Client: The target is the RelE/StbE family addiction module toxin from Ligilactobacillus salivarius: MEEYKVIIGREYIQDYEDLELYLANSSMYESNRKKILDLIDRDLDRLKTSPYIGARLDSRISIPNDYRYLVSGDYLQFYKISNNVVKVYRLVYAKSDYLTTLRL

The starting nanobody is: EVQLVESGGGLVQPGGSLRLSCAASGFTDKRALIGWFRQAPGQEREFVAWIAWFKSRDYYSDSAKGRFTISRDNAKNTVYLQMNSLKPEDTGVYFCAKDDEGDGEEESFDSWGQGTQVTVSS

Consultant: All structures and binding changes here are computational predictions, not measurements.

Client: Numbering each chain sequentially, what does tyrosine in place of the binder's Phe54 do?

Consultant: Predicted affinity decreases sharply. In CDR2, Phe54 nestles among the target's Ile8, Tyr12, Ile13 and Tyr16, whereas the variant has no reliable binding pose. That hydrophobic patch probably cannot accommodate the added hydroxyl.

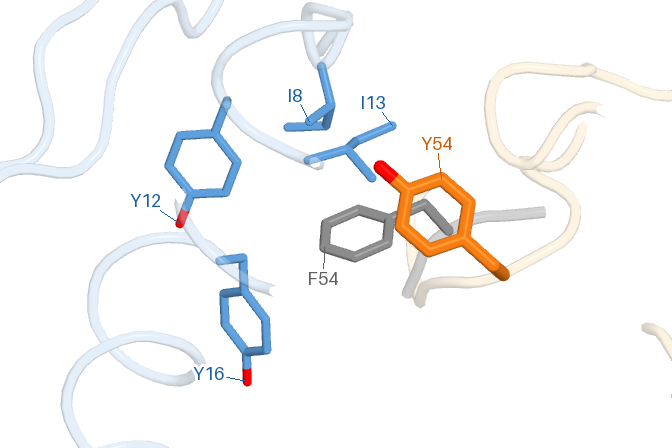
Tyrosine (orange) in place of Phe54 (gray), overlaid on the earlier pose, with target Ile8, Tyr12, Ile13 and Tyr16 (blue). Each close-up shows one of several predicted models, with close polar atoms joined by dashes; the discussion ignores those that don't recur across predictions.

Client: And asparagine in place of Arg57, also in CDR2?

Consultant: It scores above the start and becomes the incumbent. Arginine touches target Leu44 and forms a salt bridge with Asp45; asparagine instead hydrogen-bonds to the backbone of target Val6. The shorter side chain may fit better, although binder Lys30 loses its packing against target Ile13 and Glu17.

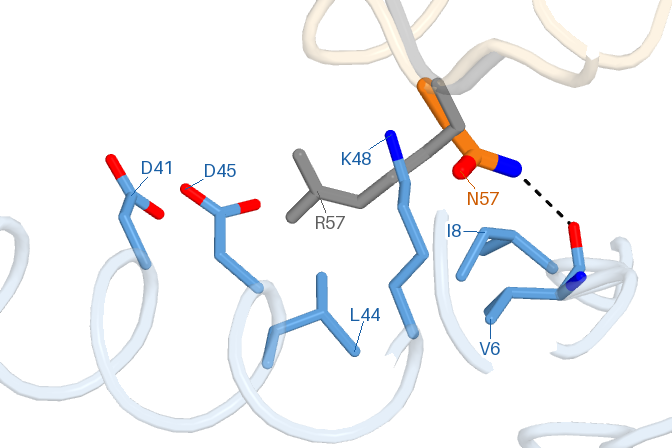
Asparagine in place of Arg57, with target Val6, Leu44 and Asp45.

Client: What about isoleucine in place of Phe54?

Consultant: That scores far below the incumbent. Isoleucine reaches target Ile8, Tyr12 and Tyr16 but misses Ile13, and binder Lys55 loses its hold on Tyr16. The ring's shape seems to matter beyond its hydrophobicity.

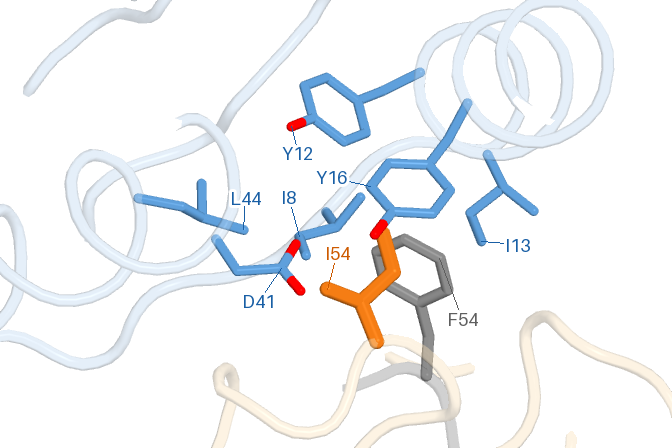
Isoleucine in place of Phe54, with target Ile8, Tyr12, Ile13 and Tyr16.

Client: Suppose we combine glutamate in place of Lys30, threonine in place of Tyr59 and alanine in place of Gly104?

Consultant: Predicted affinity decreases greatly, and no dependable pose emerges. In the incumbent, Lys30 pairs with target Glu17, Tyr59 lies against target Tyr4 and Lys5, and the Gly104 backbone hydrogen-bonds to that lysine. Glutamate could repel Glu17, but the swaps' effects cannot be separated.

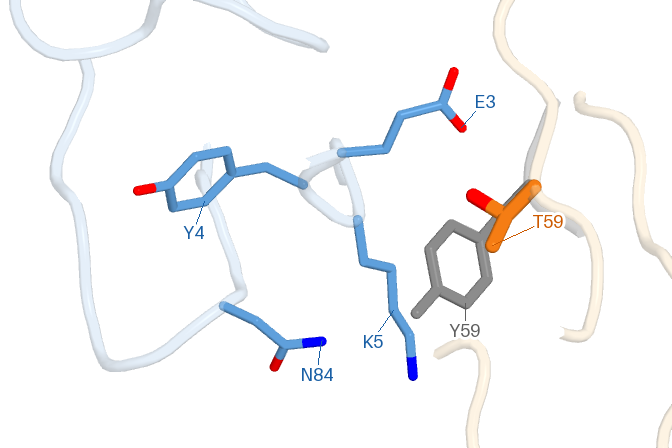
Threonine in place of Tyr59, overlaid on the earlier pose, with target Tyr4 and Lys5.

Client: How does leucine in place of Arg31, in CDR1, fare?

Consultant: Predicted affinity increases, making this the incumbent. Arg31 sits against the target's similarly charged Arg10. Leucine contacts target Gly9, Arg10 and Ile13, while binder Asp29 gains a salt bridge to Arg10. Trading repulsion for nonpolar contact plausibly explains the gain.

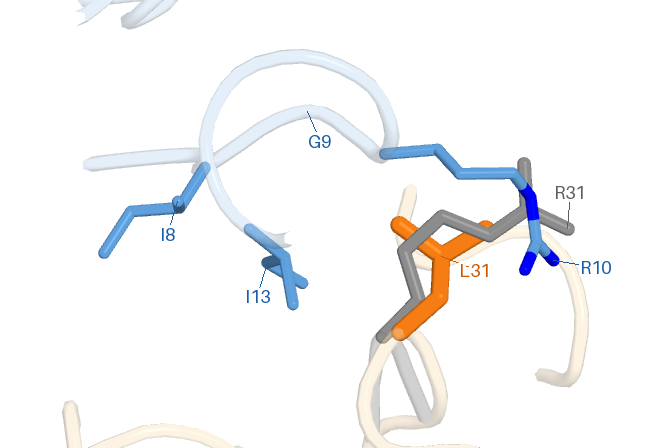
Leucine in place of Arg31, with target Gly9, Arg10 and Ile13.

Client: Take arginine in place of Lys55, threonine in place of Asp58 and aspartate in place of Glu101.

Consultant: This variant scores below the incumbent. Arginine keeps the salt bridge to target Asp41 but lacks lysine's hydrogen bond to Tyr16. Position 58 exchanges a salt bridge with target Lys48 for a hydrogen bond, and position 101 has no lasting contact either way. Either altered interaction could contribute.

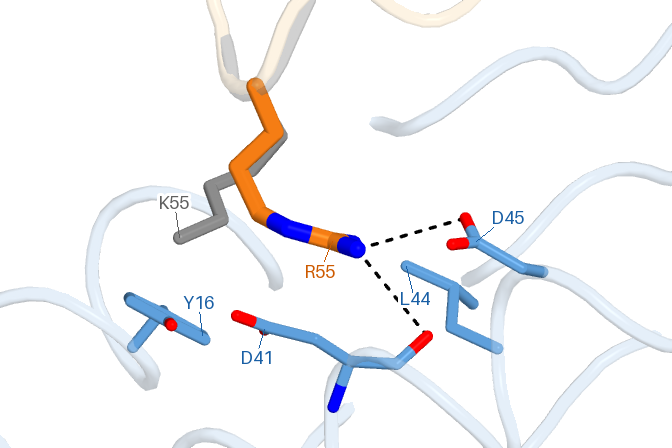
Arginine in place of Lys55, with target Tyr16 and Asp41.

Client: What of arginine in place of Lys30, threonine in place of Asp58 and leucine in place of Asp103?

Consultant: Predicted affinity is essentially unchanged, so the incumbent stays. Arginine preserves the salt bridge to target Glu17, threonine hydrogen-bonds to target Lys48, and either residue at 103 only grazes target Ile7.

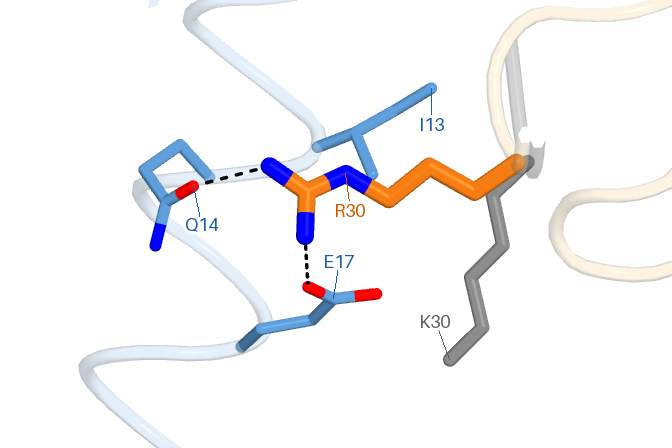
Arginine in place of Lys30, with target Ile13, Gln14 and Glu17.

Client: And tyrosine in place of Lys30?

Consultant: Predicted affinity decreases. The ring rests on target Ile13 and Glu17, but the salt bridge disappears, suggesting that positive charge is worth more here than added packing.

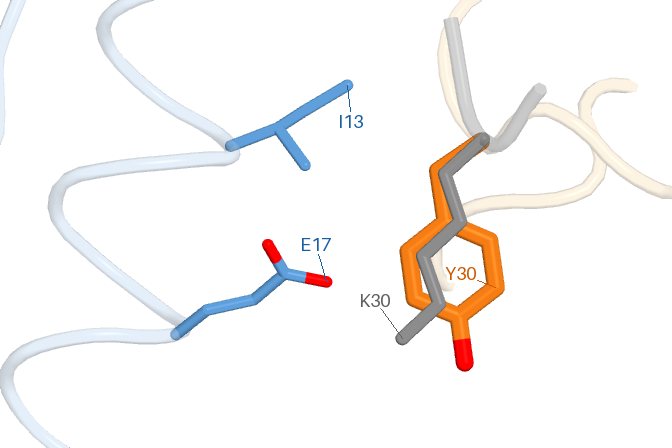
Tyrosine in place of Lys30, with target Ile13 and Glu17.

Client: How about isoleucine in place of Lys30, arginine in place of Lys55 and threonine in place of Asp58?

Consultant: Together they score far below the incumbent, with no trustworthy pose. The original residues form salt bridges with target Glu17, Asp41 and Lys48, respectively. Removing charges at both 30 and 58 while altering 55 may be too much at once.

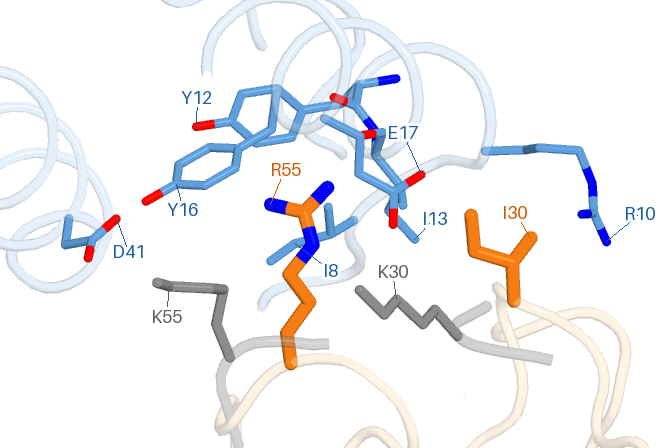
Isoleucine in place of Lys30 and arginine in place of Lys55, overlaid on the earlier pose, with target Tyr16, Glu17 and Asp41.

Client: What does glycine in place of Ser56 do?

Consultant: It scores about level with the incumbent and is not kept. Neither residue steadily touches the target, and a salt bridge between binder Glu105 and target Lys5 is lost without evident cost.

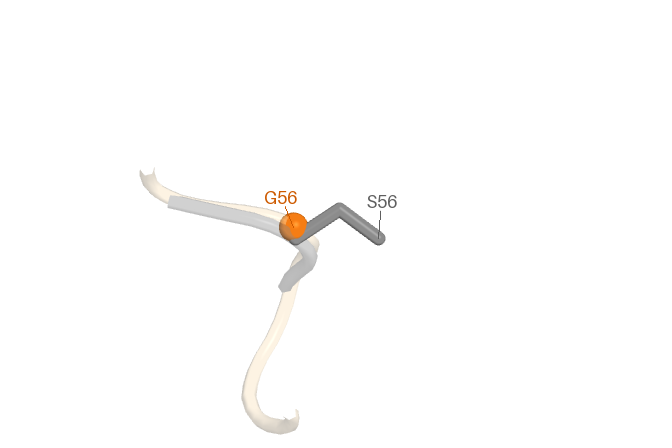
Glycine in place of Ser56, with no target residue close enough to draw.

Client: Consider tyrosine in place of Phe54, threonine in place of Asn57 and tyrosine in place of Gly102.

Consultant: Predicted affinity decreases steeply, and the pose is uncertain. In the incumbent, Asn57 engages target Val6 and Ile8, while Gly102 merely brushes target Ile7. Tyrosine at 54 is already damaging alone, so it could suffice to explain this.

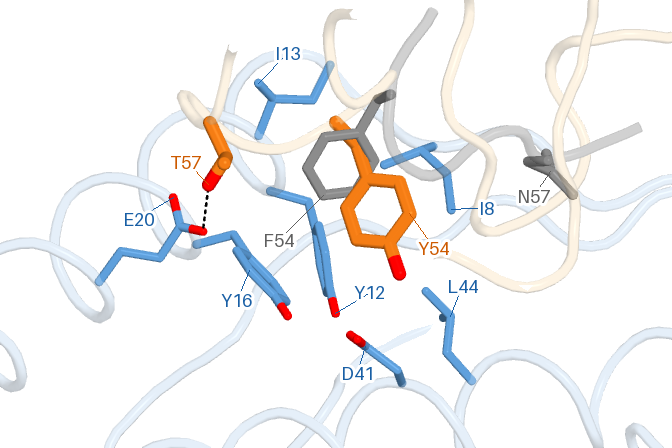
Tyrosine in place of Phe54 and threonine in place of Asn57, with target Ile8, Tyr12 and Tyr16.

Client: And threonine in place of Asp58 by itself?

Consultant: Predicted affinity holds steady, and the incumbent remains. A hydrogen bond replaces the salt bridge to target Lys48, and binder Lys65 gains one to the backbone of target Met1. The earlier losses involving this threonine therefore probably depend on the accompanying swaps.

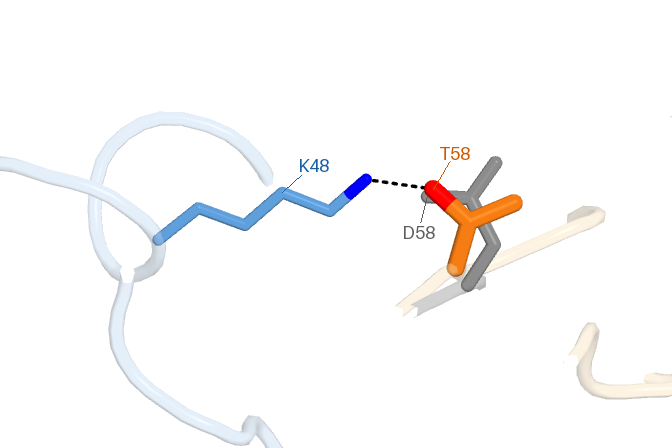
Threonine in place of Asp58, with target Lys48.

Client: What about arginine in place of Trp50, valine in place of Phe54 and alanine in place of Tyr59?

Consultant: The variant scores far below the incumbent and cannot be placed with confidence. Trp50 normally covers target Lys5 and Ile7, Phe54 fills the hydrophobic patch, and Tyr59 meets target Tyr4, Lys5 and Asn84. Losing so much aromatic surface is a likely cause, though no swap is isolated.

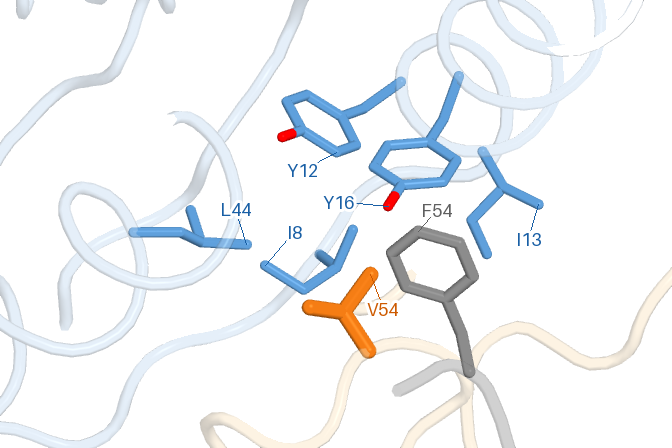
Valine in place of Phe54, with target Ile8, Tyr12, Ile13 and Tyr16.

Client: How do isoleucine in place of Thr28, glycine in place of Ser56 and methionine in place of Asn57 fare?

Consultant: Predicted affinity increases, and all three enter the incumbent. Methionine gives up asparagine's backbone hydrogen bond but lies across target Val6, Ile8, Leu44 and Lys48, while binder Lys30 regains its packing on target Ile13 and Glu17. Positions 28 and 56 make no stable contact before or after. Better hydrophobic filling is plausible, but the credit belongs to the combination.

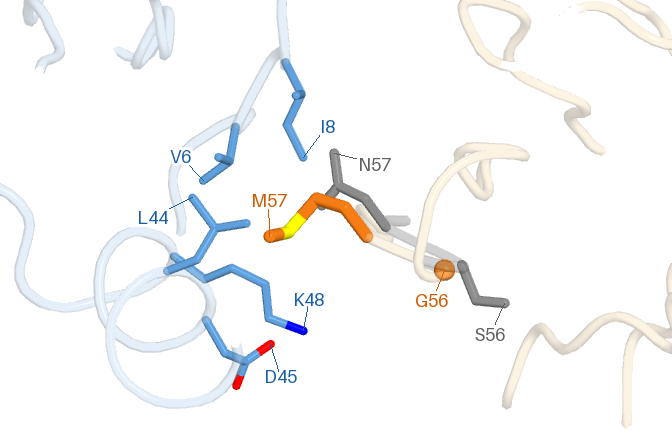
Methionine in place of Asn57 and glycine in place of Ser56, with target Val6, Ile8, Leu44 and Lys48.

Client: And tyrosine in place of Lys55?

Consultant: Predicted affinity decreases by a wide margin. Tyrosine touches target Ile8, Tyr16 and Leu44 but forfeits the Tyr16 hydrogen bond and Asp41 salt bridge. It may also crowd its neighbours: binder Phe54 and Met57 both lose target Ile8, and Phe54 loses Tyr12 too.

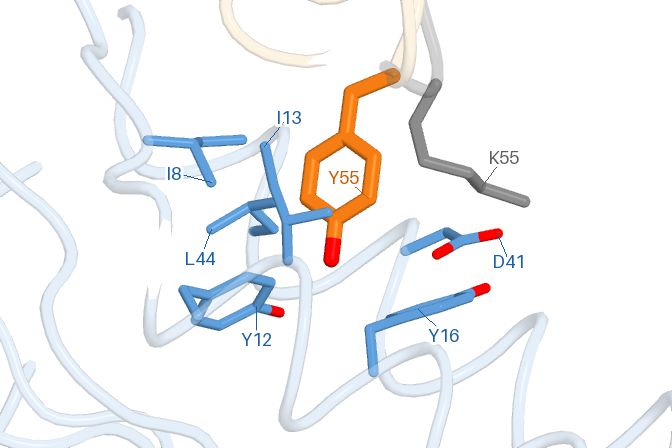
Tyrosine in place of Lys55, with target Ile8, Tyr16, Asp41 and Leu44.

Client: Suppose we have tyrosine in place of Leu31, valine in place of Phe54 and aspartate in place of Lys55?

Consultant: That scores far below the incumbent, without a credible pose. Leu31 ordinarily sits against target Gly9 and Arg10, where tyrosine may be too bulky. Valine could underfill the hydrophobic patch, and aspartate could repel target Asp41.

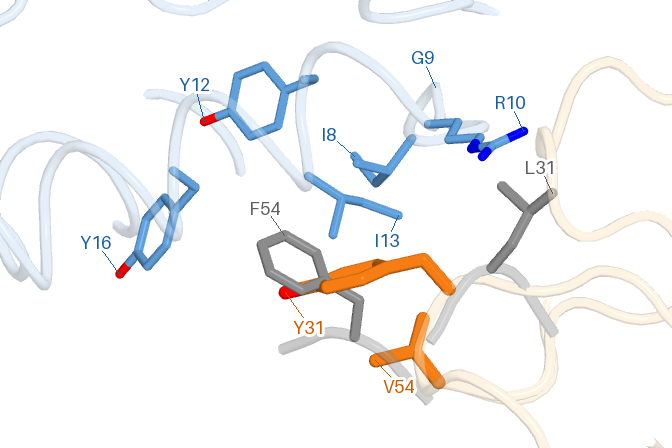
Tyrosine in place of Leu31 and valine in place of Phe54, with target Gly9, Arg10, Tyr12 and Tyr16.

Client: What does tyrosine in place of Leu33, in CDR1, do?

Consultant: It brings a large decrease in predicted affinity. Leucine only skims target Ile7, whereas tyrosine presses against it and hydrogen-bonds to the Ile8 backbone. Binder Leu31 loses target Gly9, but the contacts do not really explain such a drop.

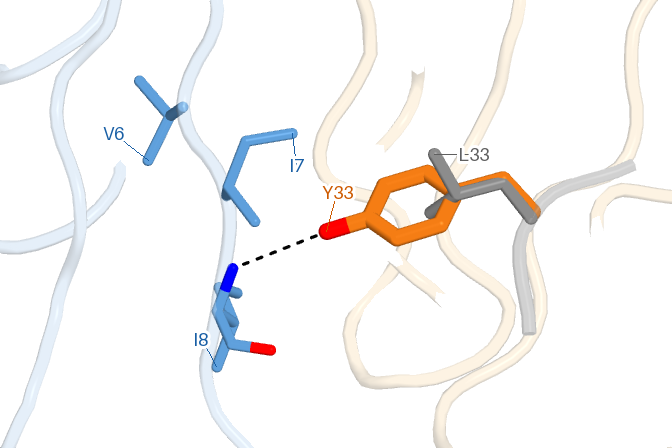
Tyrosine in place of Leu33, with target Val6, Ile7 and Ile8.

Client: Which design ranks highest overall?

Consultant: The one carrying Ile28, Leu31, Gly56 and Met57, which scores far above the start and has a confidently predicted interface: EVQLVESGGGLVQPGGSLRLSCAASGFIDKLALIGWFRQAPGQEREFVAWIAWFKGMDYYSDSAKGRFTISRDNAKNTVYLQMNSLKPEDTGVYFCAKDDEGDGEEESFDSWGQGTQVTVSS

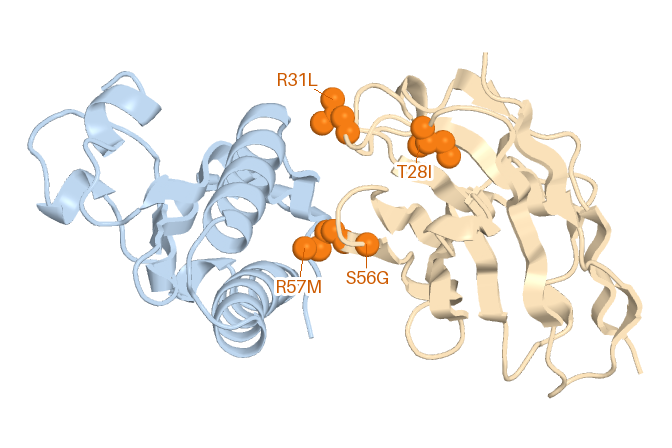
The final complex, target pale blue and binder pale orange, with side chains that differ from the start as orange spheres.

Client: So what does this target want from a binder?

Consultant: The predictions favor a hydrophobic centre in CDR2: phenylalanine at 54 against target Ile8, Tyr12, Ile13 and Tyr16, and probably methionine at 57 reaching target Val6 and Leu44. Binder Trp50, Tyr59 and the Gly104 backbone hold the strand around target Lys5, though none is varied alone.

Around that centre, they favor matched charges: lysine at 55 for target Asp41 and Tyr16, a positive residue at 30 for target Glu17, and leucine at 31 beside target Arg10, which pairs with binder Asp29. Positions 56 and 58 tolerate the small residues tried. They disfavor tyrosine or isoleucine at 54, arginine at 31, and tyrosine at 30, 33 or 55, even where it adds contacts.